A phenylalanine sits in a loop of the target, directly after two arginines, so that a flat hydrophobic ring lies beside a patch of positive charge. The target is a DUF1488 domain-containing protein from Pseudomonadota, and its designed partner is a helical minibinder of 77 residues.

Target sequence: MMLTFLNPSRSFDASKSRVQFWGYDSTIEISFFVEAGALKQLCPEINNAEMDFLQAFDTARNRIIEVAEDIYASGKKRRFALVLTAKDFKD

Starting binder sequence: SRDEEAVAAVLRKMQSQANTIIALRARGYLTEEEYRNLVAELRATKALLMEVVKNSGLPEEDKKTLREHGERILASV

Modelled complex:
């Protein structure tokens, strides 16, 4: 199975301090969420504003997608809504 | 799991219905009555999705994303 990420949009959730983006397993939409901690690990210089988190996401997008693919394929997390944490970006 | 497969099956049907409506409209193949009938079928499939999700044992965050996905599919037509 192969995720596609043809939807370039992303959305910031201020209540949980995370950025949402979407992948597709065939026609099935999968929601991914990147926690603020993961974004700060990827881009240590950012502040805590919404625009900083979105810019960090945009800058690190290719790496984030790579990790999302690996985590999804592992089957270790929820099937339709997956949270990517700082630990997921180690190594 | 059986819950994940049941939800996925309904979502696939719903997306297929939406894709058909979009494709036929783009080619000019639908009368207004045919469009309304196909959208009514899509709404019925969305109602089924909501019921299957409601009755599933899936985590609440999965249920939320599935409901939102169903809404977006319907809105796409």
């Amino acid at each position: 199975m192969m995720l596609t990420f043809l939807n370039p949009s992303r959305s910031f959730d201020a209540s949980k301090s995370r950025v949402q983006f979407w992948g597709y397993d065939s026609t099935i939409e999968i929601s991914f969420f990147v926690e603020a901690g993961a974004l700060k690990q990827l881009c240590p210089e950012i502040n805590n504003a919404e625009m900083d988190f979105l810019q960090a996401f945009d800058t690190a997008r290719n790496r984030i997608i790579e990790v999302a693919e690996d985590i999804y394929a592992s089957g270790k997390k929820r099937r339709f809504a997956l949270v990517l944490t700082a630990k997921d970006f180690k190594d | 799991s059986r819950d994940e497969e049941a939800v996925a099956a309904v979502l696939r049907k719903m997306q297929s219905q939406a894709n058909t409506i979009i494709a036929l409209r783009a080619r000019g193949y639908l009368t207004e009555e045919e469009y309304r009938n196909l959208v009514a079928e899509l709404r019925a499939t969305k109602a089924l999705l909501m019921e299957v999700v409601k009755n599933s044992g899936l985590p609440e965050e999965d249920k939320k994303t599935l409901r939102e996905h169903g809404e977006r599919i319907l809105a796409s037509v």

All structures and outcomes here are computed predictions, untested by experiment. Each candidate carries one mutation in the binder and is compared with the template, meaning the best design so far.

The first candidate carries E4→Y in helix 1. The glutamate has no contacts to describe, because the starting design cannot be placed reliably on the target. Predicted affinity improves greatly, and this candidate becomes the template. The tyrosine lies against the target's loop residues R78, R79 and F80 and forms a hydrogen bond with R78. An aromatic ring probably suits this spot because it offers a broad surface to both arginine and phenylalanine.

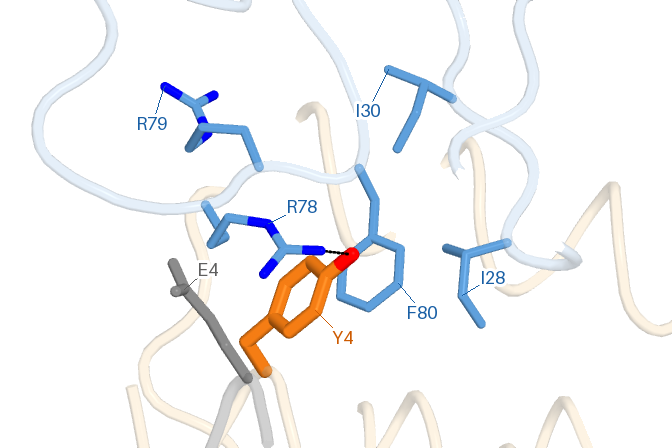
E4→Y, with the old side chain in gray, the new one in orange, and target residues including R78, R79 and F80 in blue. Dashes in these pictures mark polar contacts in a single prediction; some don't hold up in repeat predictions, and the text doesn't count them.

The mutation E61→K reverses a charge in helix 3, where the glutamate forms salt bridges with the target's K16 and R18 and rests against its A81. After this mutation, the binder is expected to show a large loss in affinity, and no dependable binding arrangement emerges. The likely cause is repulsion between the lysine and the two positive side chains it would face.

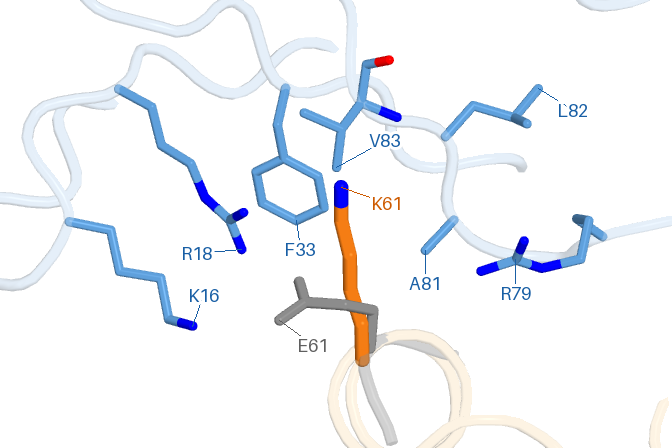
E61→K, overlaid on the template's pose, near target K16, R18 and A81.

Binder P59 lies in the loop before helix 3 and leans on target R79. With P59→A in place, the modelled binder engages the target less well than the template does. Alanine only grazes R79, and a new hydrogen bond from binder D62 to the backbone of target A81 does not make up the difference. Proline restricts the backbone, so its removal may loosen the loop.

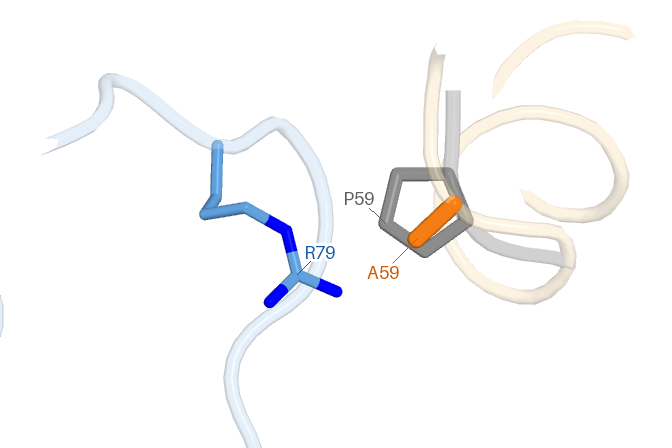
P59→A beside target R79.

Y4→L exchanges the tyrosine that contacts target R78, R79 and F80 for a branched aliphatic side chain. The predicted effect is a far looser hold, with no well-defined complex. Leucine has neither a flat ring nor a hydroxyl group, which suggests that hydrophobicity alone is insufficient here.

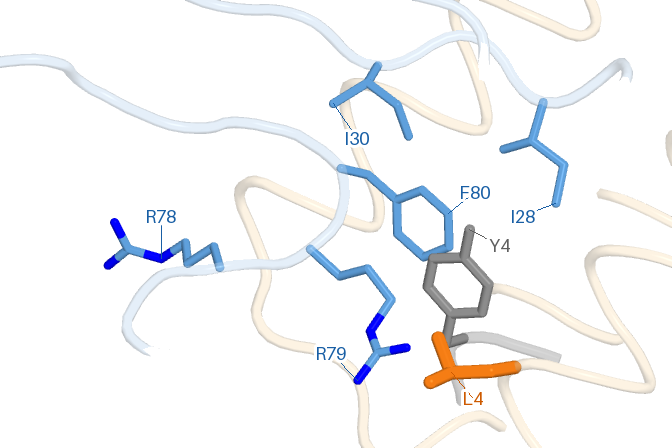
Y4→L among target I28, R78, R79 and F80.

In helix 3, binder T65 forms a hydrogen bond with S31 on a target strand and also touches the target's F80 and A81. With T65→F in place, computed binding is much weaker than for the template, and the binder has no settled position. The space between strand and loop is probably too narrow for a phenyl ring.

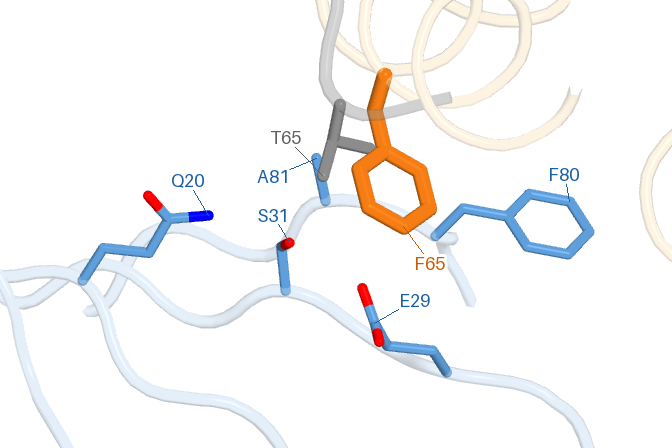
T65→F with target S31, F80 and A81.

Binder L58 is a loop residue that rests against the ring of target F80. The L58→K variant is predicted to bind far worse, and its placement becomes uncertain. A plausible reason is that lysine brings a charge, which needs water around it, into a nonpolar contact on an already positive loop.

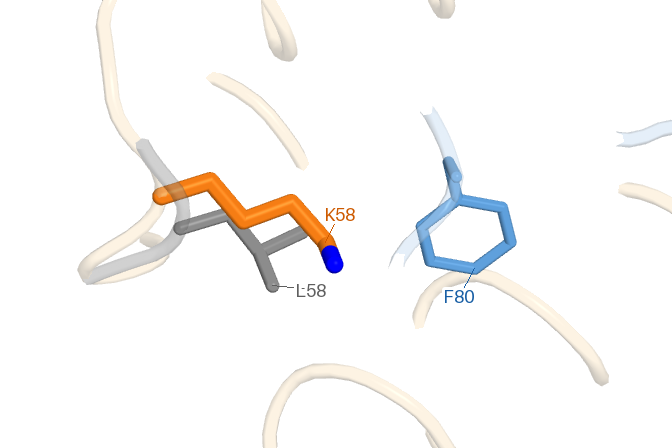
L58→K, superimposed on the template's pose, beside target F80.

A8→R lengthens a helix 1 residue that only brushes target I28 and F80. Predicted affinity worsens sharply. The arginine does make contact with I28, so the contacts alone do not explain the loss. Its bulk, or its charge near target R78, may be responsible.

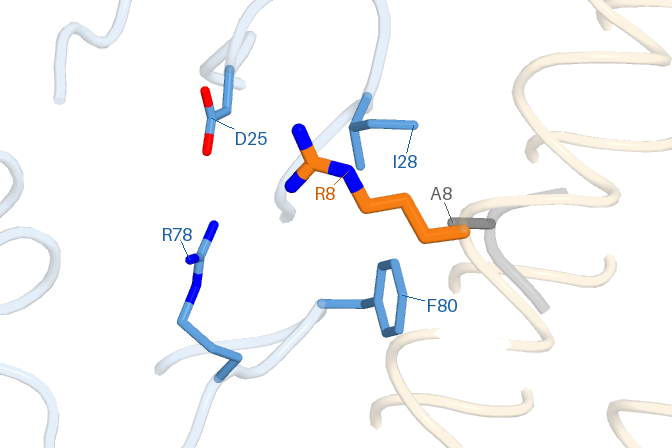
A8→R with target D25, I28, R78 and F80.

P59→E puts an acid in place of the loop proline that leans on target R79. After this mutation, the binder is expected to lose affinity relative to the template. Glutamate still touches R79 but forms no salt bridge. Binder D62 gains a hydrogen bond to the backbone of target A81, while binder T65 loses its hydrogen bond to target S31 and its contact with F80. Since alanine and glutamate both fall short, proline's contribution probably lies in shaping the loop.

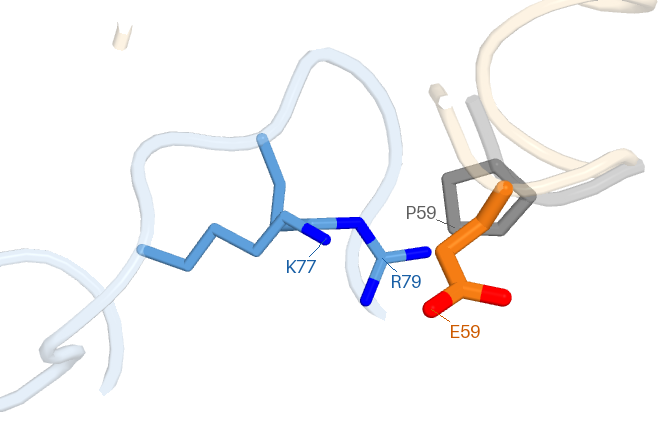
P59→E near target K77 and R79.

Binder D62, in helix 3, nestles against target R79 and F80, forming a salt bridge with the arginine and a hydrogen bond with the phenylalanine's backbone. With D62→N in place, the target is predicted to be engaged far less well, and no reliable complex is found. Asparagine is nearly the same size as aspartate, so the result points to the negative charge.

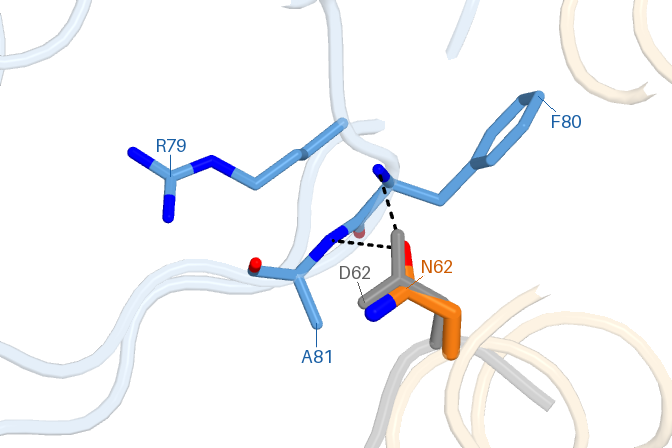
D62→N with target R79, F80 and A81.

D62→Q replaces the same aspartate, the partner of target R79 and the F80 backbone, with a longer amide. The modelled hold on the target becomes much looser, and the binder again lacks a clear position. Glutamine cannot form the salt bridge, and its extra carbon may also misalign the backbone hydrogen bond.

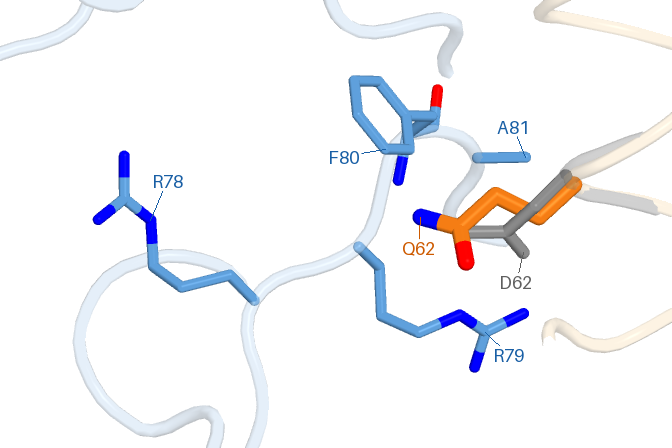
D62→Q, overlaid on the template's pose, beside target R78, R79, F80 and A81.

E61→Q neutralizes the glutamate that pairs with target K16 and R18. With this mutation in place, predicted binding is weaker than for the template. Glutamine forms a hydrogen bond with R18 and touches target F33 and A81, but both salt bridges are gone. The order at position 61, negative ahead of neutral and neutral ahead of positive, is what an electrostatic interaction would produce.

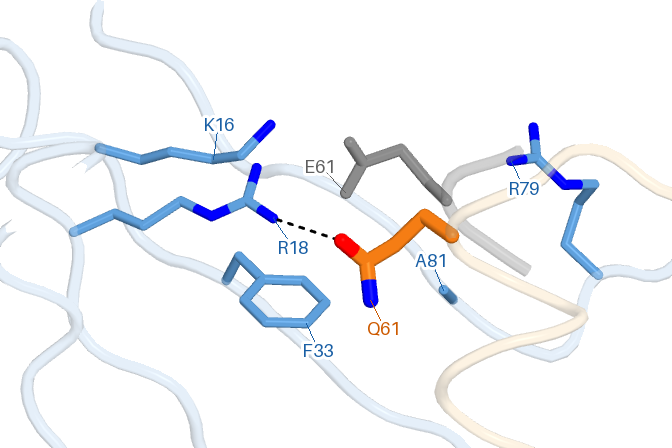
E61→Q with target K16, R18, F33 and A81.

Farther along helix 3, binder H69 lies against E29 on a target strand. The H69→A variant is expected to bind about as well as the template, which is retained. Alanine scarcely reaches E29, so the histidine's contact appears to add little in this template.

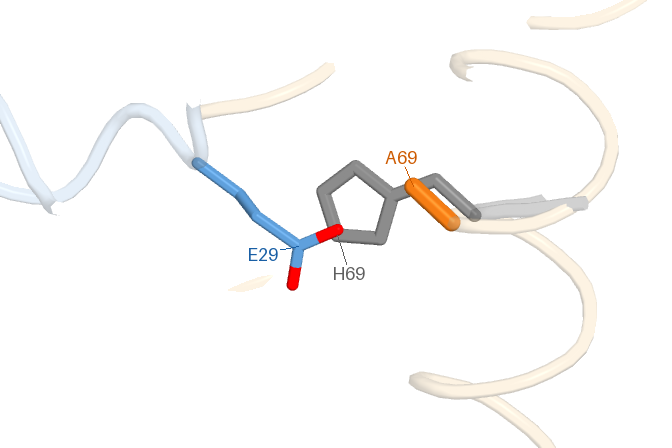
H69→A beside target E29.

R12→V shortens a helix 1 residue that makes only glancing contact with target T27 and I28. Predicted affinity is roughly maintained, and the template keeps its arginine. Valine skims the same two residues, as might be expected of a tolerant position at the rim of an interface.

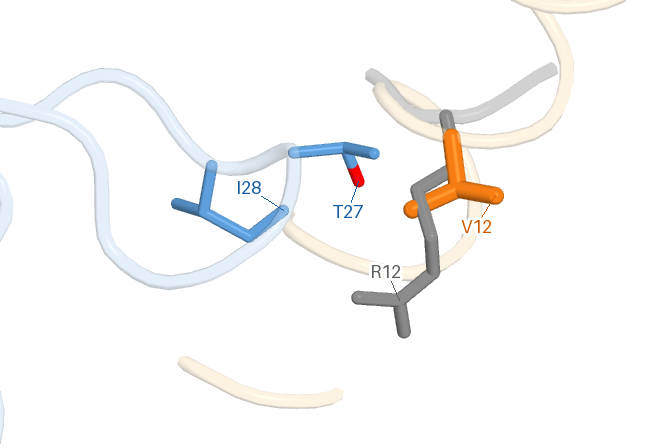
R12→V near target T27 and I28.

L66→A trims a helix 3 leucine that presses against target F80. After this mutation, the binder shows a gain in computed affinity, and the candidate becomes the template. The alanine has no persistent contact with the target. Elsewhere, binder Q15 now meets target T27 and binder H69 meets target I28, while binder P59 leaves target R79. Removing bulk may let the helices settle closer to the target around T27 and I28.

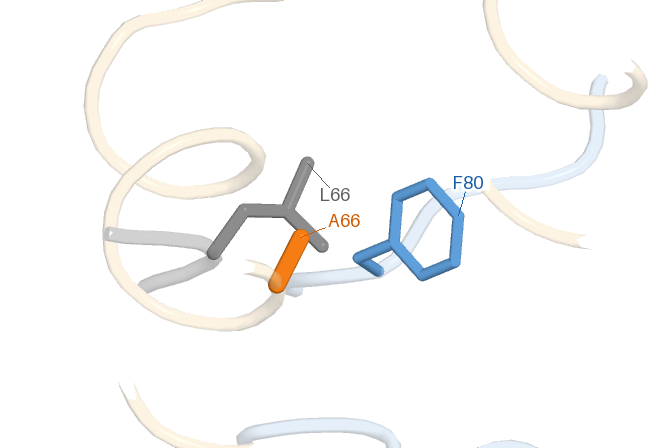
L66→A beside target F80.

In this template, binder D62 keeps its salt bridge with target R79 and forms hydrogen bonds with the backbone of both F80 and A81. With D62→Y in place, modelled engagement of the target is far poorer, and no trustworthy arrangement remains. Like the two amides, tyrosine lacks the charge, and its ring probably crowds the target loop as well.

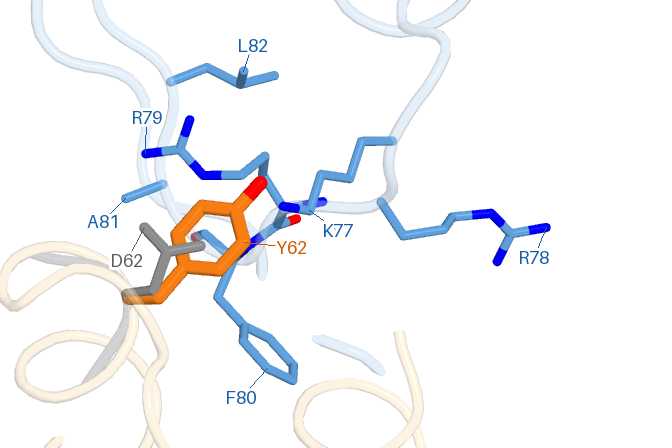
D62→Y, superimposed on the template's pose, with target R79, F80 and A81.

Y4→W enlarges the ring that lies against target R78, R79 and F80, where the tyrosine now makes no hydrogen bond. The predicted effect is a looser hold. Tryptophan keeps those contacts, reaches target I28 and forms a hydrogen bond with the backbone of R79. Binder A8 and P59 gain contacts with target I28 and R79, respectively, but binder L11 loses target F80. The larger ring may disturb the fit around F80, at a cost that the added contacts do not repay.

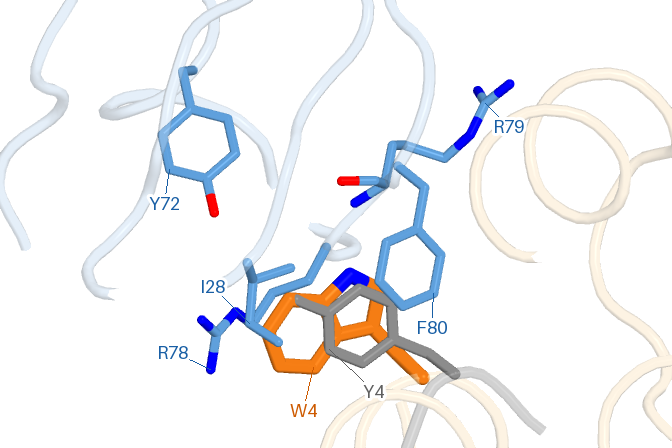
Y4→W among target I28, R78, R79 and F80.

Binder T65 still forms its hydrogen bond with target S31 and touches target F80. With T65→A in place, predicted binding is stronger than for the template, and the mutation is carried forward. Alanine gives up S31 but stays against F80. Binder A66 now reaches that ring too, and binder H69 forms a hydrogen bond with the backbone of target E29. A closer approach of helix 3 seems to be worth more than the threonine's hydrogen bond.

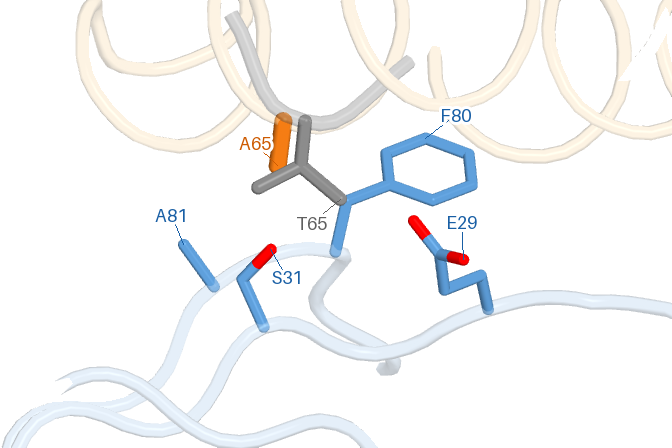
T65→A with target E29, S31, F80 and A81.

A65→F puts a ring in place of the alanine that touches target F80. This variant is predicted to bind far worse, and it cannot be positioned with any certainty. Alanine, threonine and phenylalanine thus rank from smallest to largest, which supports the inference that space here is tight.

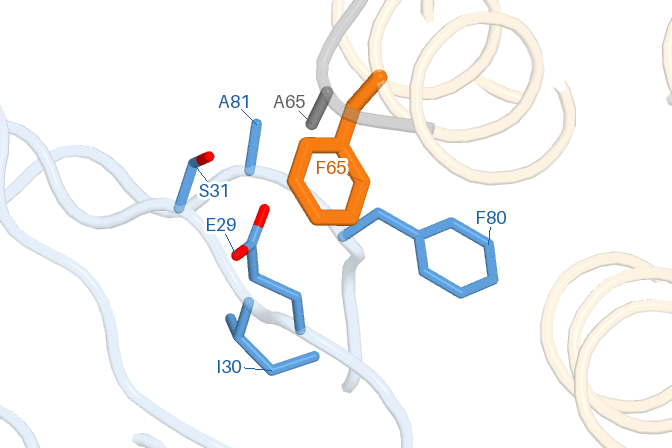
A65→F with target E29, I30, S31, F80 and A81.

The best design overall combines E4→Y, L66→A and T65→A. It is predicted to bind far better than the starting design, and its interface is modelled with confidence.

Final binder sequence: SRDYEAVAAVLRKMQSQANTIIALRARGYLTEEEYRNLVAELRATKALLMEVVKNSGLPEEDKKAAREHGERILASV

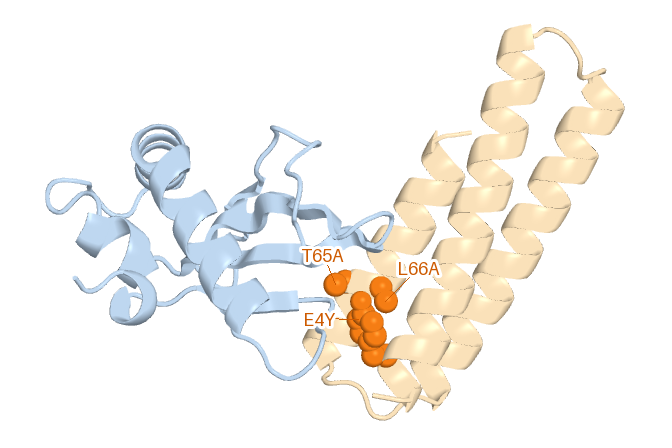
The final complex, with the target in pale blue, the binder in pale orange, and the side chains that differ from the start as orange spheres.

The predictions favor a binder that surrounds target F80 with closely fitted, mostly nonpolar side chains, here Y4, V7, L11, L58, A65 and A66. Position 4 does best with tyrosine, ahead of the larger tryptophan and far ahead of leucine or glutamate. Positions 65 and 66 do best with alanine, and the loop with proline at 59. Two acids answer the target's positive charges: glutamate at 61 for K16 and R18, and aspartate at 62 for R79 and the adjoining backbone.

At the rim, binder R12, Q15, H69 and R72 meet the target's W22, T27, I28 and E29, and positions 12 and 69 each tolerated the one substitution tried in an earlier template. The predictions disfavor a positive side chain at 8, 58 or 61, the loss of either acid, and bulk at 65 or 66, where helix 3 approaches the target.